The target is a bacterial DUF1499 domain-containing protein.

Target sequence: MRDLPPCPATPNCVSTQAVRSRQRMDPIPYAGPLRAARARMLAVLQALPRTRIVEEGADVLRAECHSLVFRFVDDVEIRFDDTAKLIHFRSASRLGRSDFGVNRERMDHLRKAFLGGS

Starting minibinder: MNLNEPITREEWEDLLRRMEAWLAANPRPTPRTEQVREAVAAGREGFEQAVRRGVRSSTLRVGYLRMLELIQ

Here is the predicted structure of the unmutated complex.
């Protein structure tokens, strides 16, 4: 699995691979084949409001999430480590410094939806 | 700050005026000025629509705060 882009120092980025603990989140475990985990995560992403899938690769999904009204763009990148059976992710705003917890809240929601759905 | 406190129409219109003033003071095209310019257009019609659709106050307040930070 290729590494996710690093987070900048600003608080508007979270990643399973972040070096700063305040930006770090745990990867999401999965069972079964990569193809099935990817399809499930794609469905979870597509259920998010104002979200556009911009890349679907064998072990990567990328999406753009737009905020309501002002259309701030947050970029979501999902990568699958099929050896470890872990989903790594990064969610980051393009502009500004604080996202007021939006990126972390999104990824917490994605985790719950991925793990809670069967 | 209380993210659940509703934004008034007056607060929203004040933000739009500040965004327009900021654009006049920042004429160079950058990703930041492009974001603000597009946001002014969307914001003029979007507040009433968002309220009508029942969008959470916290969602609108976060957008408001993110934009205030961006134009400072």
């Amino acid at each position: 699995m290729r590494d996710l882009p690093p987070c900048p120092a600003t608080p508007n980025c979270v990643s399973t691979q972040a070096v700063r603990s305040r930006q770090r989140m745990d990867p999401i475990p999965y069972a079964g084949p990569l193809r099935a985990a990817r399809a499930r995560m794609l469905a979870v992403l597509q259920a998010l409001p104002r979200t556009r899938i911009v890349e679907e690769g064998a072990d990567v999904l990328r999406a753009e999430c737009h905020s309501l009204v002002f259309r701030f763009v947050d970029d979501v990148e999902i990568r699958f480590d099929d050896t470890a059976k872990l989903i790594h992710f990064r969610s980051a705003s393009r502009l500004g410094r604080s996202d007021f917890g939006v990126n972390r809240e999104r990824m917490d929601h994605l985790r719950k939806a991925f793990l809670g759905g069967s | 700050m209380n993210l659940n406190e509703p934004i008034t129409r007056e607060e929203w219109e004040d933000l739009l005026r500040r965004m327009e003033a900021w654009l006049a003071a920042n004429p160079r095209p950058t990703p930041r000025t492009e974001q603000v310019r597009e946001a002014v257009a969307a914001g003029r019609e979007g507040f009433e629509q968002a309220v009508r659709r029942g969008v959470r106050s916290s969602t609108l307040r976060v957008g408001y705060l993110r934009m205030l930070e961006l134009i400072q």

Nothing here was measured: all structures and binding outcomes are computed predictions.

## Design 1: A39Y

When introduced into this binder, A39Y is predicted to impair binding severely. The binder's A39, in helix 2, rests against target F70. With tyrosine there, no reliable binding arrangement emerges, perhaps because a small side chain fits better beside that ring. The starting sequence remains the running best.

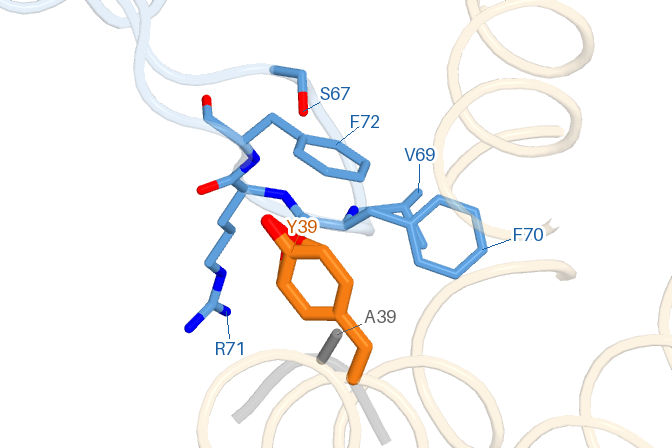
A39Y, with the old side chain in gray, the new one in orange, and target residues including V69, F70 and F72 in blue. Here and below, any dashes link polar atoms that lie close in one sampled model; the text goes by what most predictions agree on, which may be fewer bonds.

## Design 2: G63W

Once it carries G63W, the binder is expected to bind far more loosely. Its G63, in helix 3, only grazes target F70 and F72, and the variant cannot be placed with confidence. Glycine may leave room for those rings that tryptophan takes away.

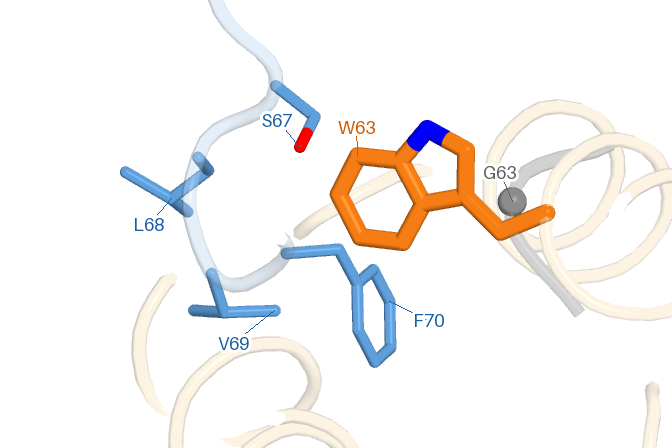
G63W near target L68, V69 and F70.

## Design 3: M67F

Predicted binding under M67F is greatly impaired. The binder's M67, also in helix 3, nestles against target F70 and F72, whereas phenylalanine yields no convincing complex. A flexible methionine probably follows this surface better than a rigid ring does.

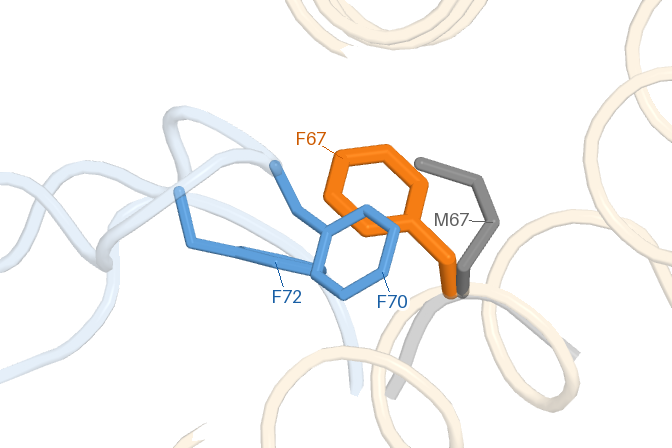
M67F beside target F70 and F72.

## Design 4: G43S and L60W

The computed verdict on G43S with L60W is reduced binding. Binder position 43, in helix 2, skims target V69 and F70 either way, while position 60, in helix 3, shifts its faint contact from V69 to F70. In helix 1, the binder's W12 loses its packing against both. That loss may explain the decline, but neither substitution can be singled out.

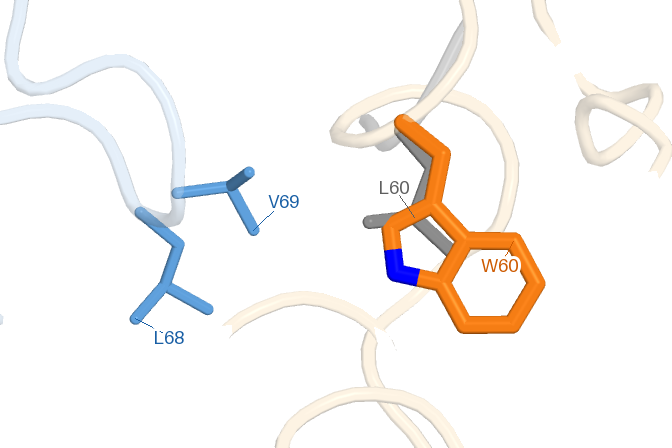
L60W near target L68 and V69.

## Design 5: R66A

Introducing R66A sharply impairs modelled binding. From helix 3, the binder's R66 forms a salt bridge with target D74, hydrogen-bonds to S93, and lies against F72, D99 and F100. Alanine has neither the charge nor the reach for this, which likely explains why no dependable complex appears.

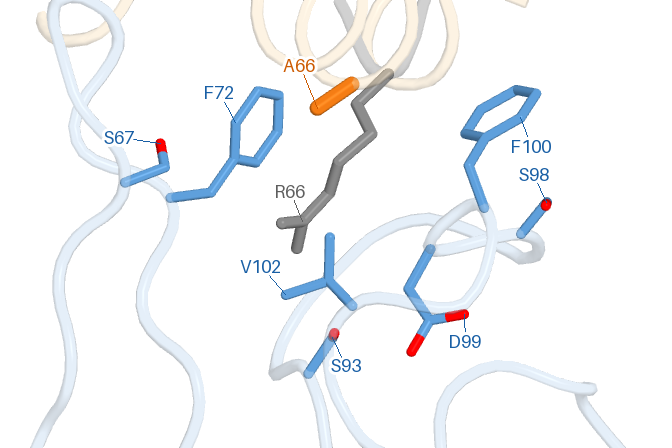
R66A laid onto the earlier design's pose, with target F72, S93, D99 and F100.

## Design 6: E69D

With E69D in place, the binder is predicted to bind more tightly. This helix 3 residue keeps its hydrogen bonds to the backbone of target R97 and S98, adds a salt bridge with R97, and trades packing against S98 for F100. Elsewhere, binder L70 gains contact with target L95, while binder V62 eases off target F100. The shorter acid seems to place its charge better against this loop, and E69D joins the running best.

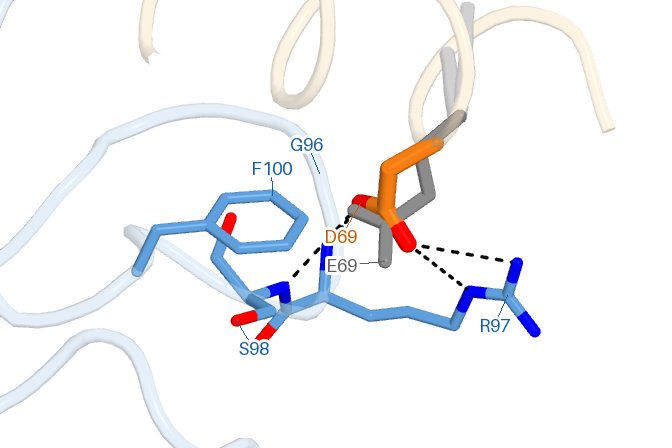
E69D beside target R97, S98 and F100.

## Design 7: A39W

Modelled binding under A39W is impaired. Where alanine meets only target F70, tryptophan also reaches F72 and L95 and hydrogen-bonds to the F70 backbone. These added contacts do not explain the decline, but both aromatic replacements fare worse than alanine, which stays.

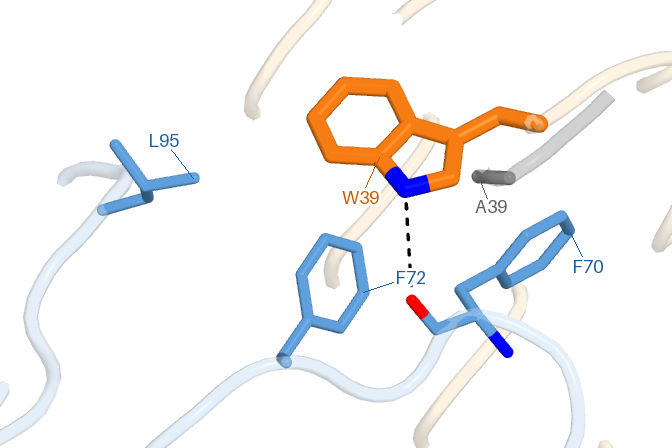
A39W with target F70, F72 and L95.

## Design 8: L70Y

The verdict on L70Y is much weaker predicted binding. The binder's L70, late in helix 3, sits against target F72 and L95, while tyrosine meets F72 and G96. Binder Q35 loses its contact with target L95 and its hydrogen bond to the F70 backbone, and binder D69 loses its bond to the target's R97 backbone. The larger side chain appears to unsettle its neighbors at the interface.

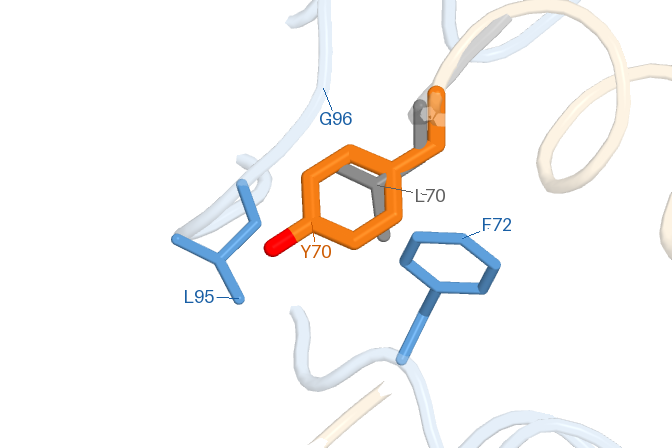
L70Y with target F72, L95 and G96.

## Design 9: M67L

When introduced into the running best, M67L is expected to weaken binding greatly. Leucine still touches target F70 and F72, but packing is lost between binder M19 and target F70, and between binder D69 and target R97. A new salt bridge from binder E38 to target R71 does not compensate. Together with M67F, this suggests that methionine's unbranched shape matters as well as its hydrophobicity.

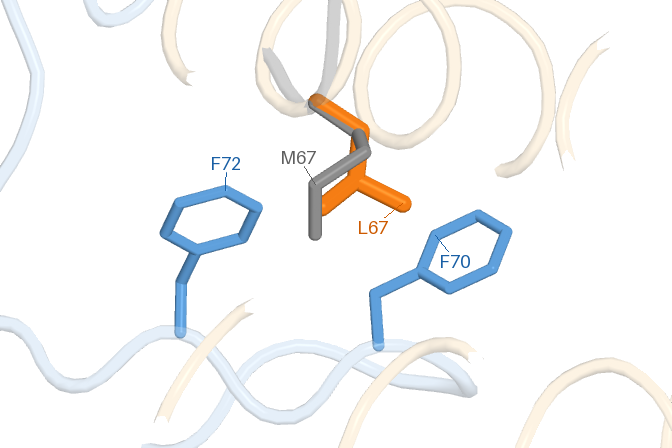
M67L beside target F70 and F72.

## Design 10: Y64E

Once Y64E is made, the binder is computed to hold the target more tightly. Both tyrosine and glutamate at this helix 3 position only brush target F70, although binder T59 now settles against target L68. The benefit may be indirect, since the contacts at the substituted position do not account for it. The running best now carries E69D and Y64E.

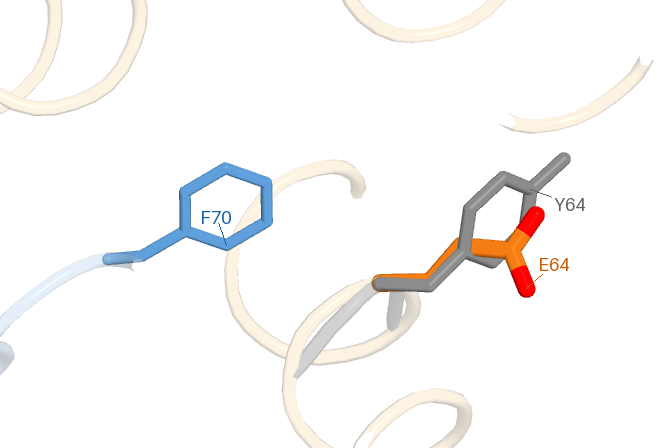
Y64E near target F70.

## Design 11: G46R

Predicted binding under G46R is severely impaired. The binder's G46, in helix 2, has no lasting contact with the target, and the arginine variant finds no trustworthy placement. The contacts leave the cause unclear, and the running best is unchanged.

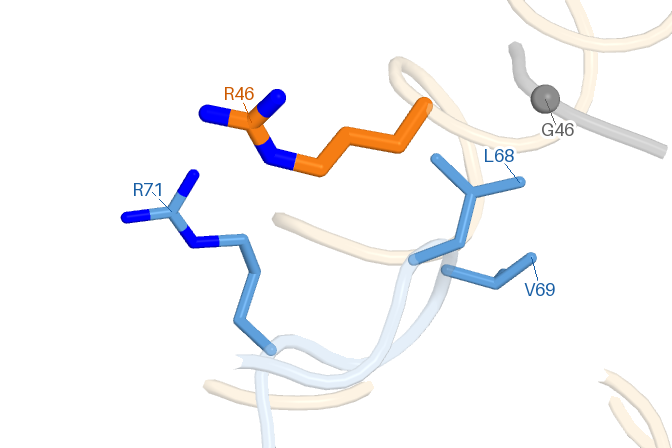
G46R near target L68, V69 and R71.

## Design 12: V62I

The computed verdict on V62I is essentially unchanged binding. Valine and isoleucine in this helix 3 position both make only glancing contact with target D99, F100 and V102, so the extra carbon seems to add little here. The running best stays as it is.

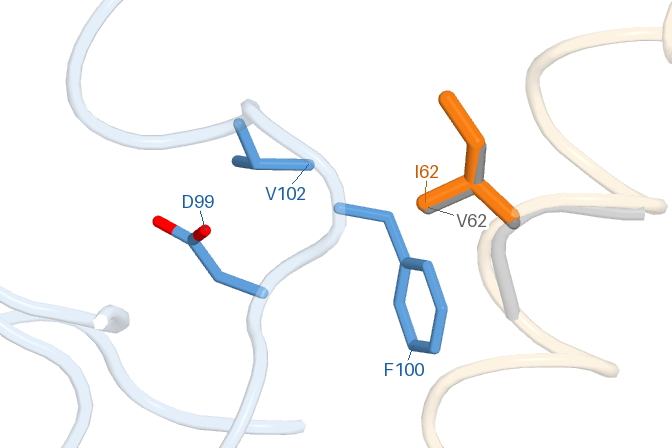
V62I near target D99, F100 and V102.

## Design 13: T33V and G46R

Introduced together, T33V and G46R are predicted to impair binding heavily. Neither original helix 2 residue steadily touches the target, and the variant's position on it is uncertain. The result resembles G46R alone, so it reveals little about T33V.

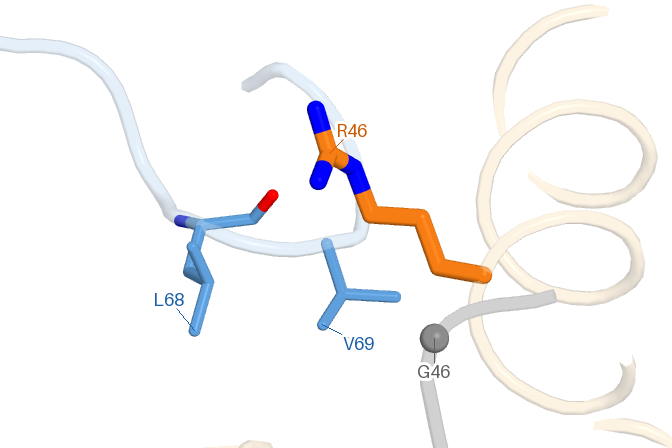
G46R near target L68 and V69.

## Design 14: I71L

With I71L, the binder is expected to bind about as before. Neither side chain, near the end of helix 3, keeps contact with the target, which fits a neutral exchange of similar hydrophobic residues. It is not carried forward.

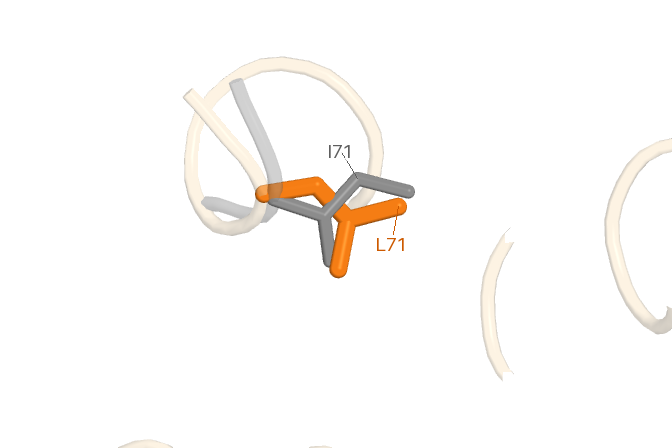
I71L, with no target residue close enough to be drawn.

## Design 15: A42H and G46R

Modelled binding under A42H with G46R is far weaker. In helix 2, the binder's A42 lightly touches target V69 and G46 has no regular partner. The pair gives no credible complex, but neither does G46R alone, so histidine's own effect is unknown.

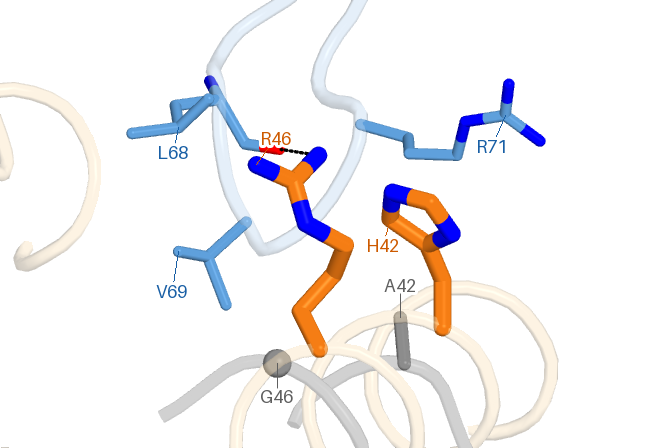
A42H and G46R near target L68, V69 and R71.

## Design 16: D69Y

The verdict on D69Y is a large drop in predicted binding, with no reliable docking arrangement. Tyrosine removes the carboxylate that pairs with target R97 and bonds to the R97 and S98 backbone. This loop apparently prefers a compact acid to either a longer one or a neutral ring.

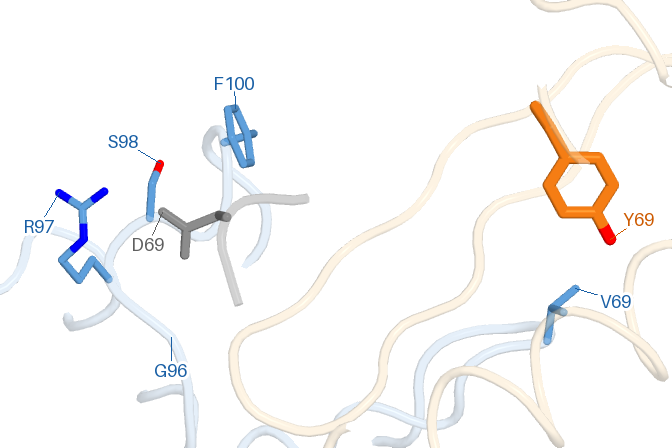
D69Y laid onto the earlier design's pose, with target R97, S98 and F100.

## Design 17: G46R and V62I

When introduced together, G46R and V62I improve predicted binding. Unlike glycine, binder R46 hydrogen-bonds to the backbone of target V69 and leans on V69 and R71, despite the latter's like charge. Binder I62 still only skims target D99, F100 and V102. Binder F47 gains contact with target V69, and binder A50 replaces T59 against target L68.

The closer engagement of helix 2 plausibly helps. Yet G46R alone is strongly harmful and V62I alone is neutral, so the gain belongs to the pair, for reasons the contacts do not reveal. Both are kept.

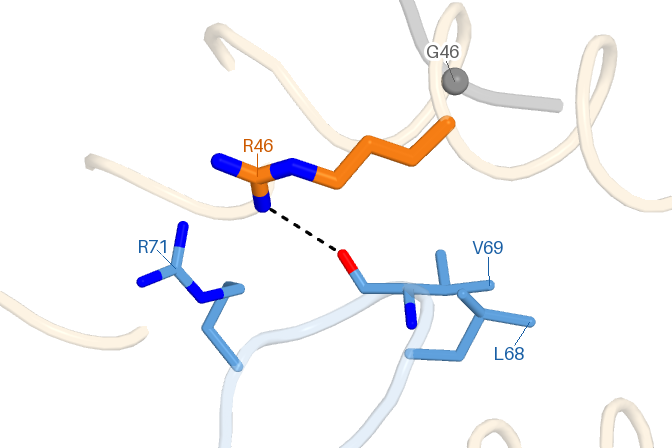
G46R with target L68, V69 and R71.

## What this target wants

The best design overall combines G46R, V62I, Y64E and E69D. It has a confidently modelled interface and is predicted to bind far better than the starting binder.

Final sequence: MNLNEPITREEWEDLLRRMEAWLAANPRPTPRTEQVREAVAAGRERFEQAVRRGVRSSTLRIGELRMLDLIQ

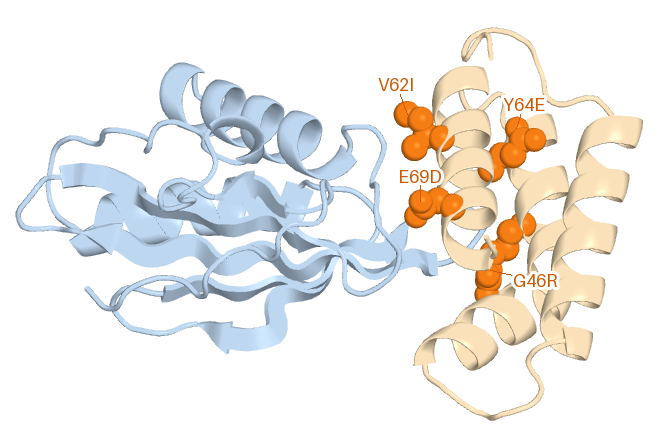
The final complex, with the target in pale blue, the binder in pale orange and the side chains that differ from the start as orange spheres.

The predictions favor a closely fitted hydrophobic surface around the target's L68, V69, F70 and F72. The binder supplies it through W12, L15, M19, A39, F47, A50, V55, M67 and L70, while its L65 covers target F100. Where tested, shape matters: the preferred binder residues are small at 39 and 63, flexible methionine at 67 and leucine at 70.

They also favor three polar anchors on the binder. Q35 bonds to the backbone of target F70 and R71, R66 reaches target D74 and S93, and a short acid at 69 holds the backbone of target R97 and S98. Glutamate is preferred to tyrosine at binder position 64, and arginine at 46 helps only alongside I62 among the combinations tried.

The changes to avoid, by these predictions, are aromatic side chains at binder positions 39, 63, 67, 69 and 70, branched leucine at 67, and trimming R66 to alanine.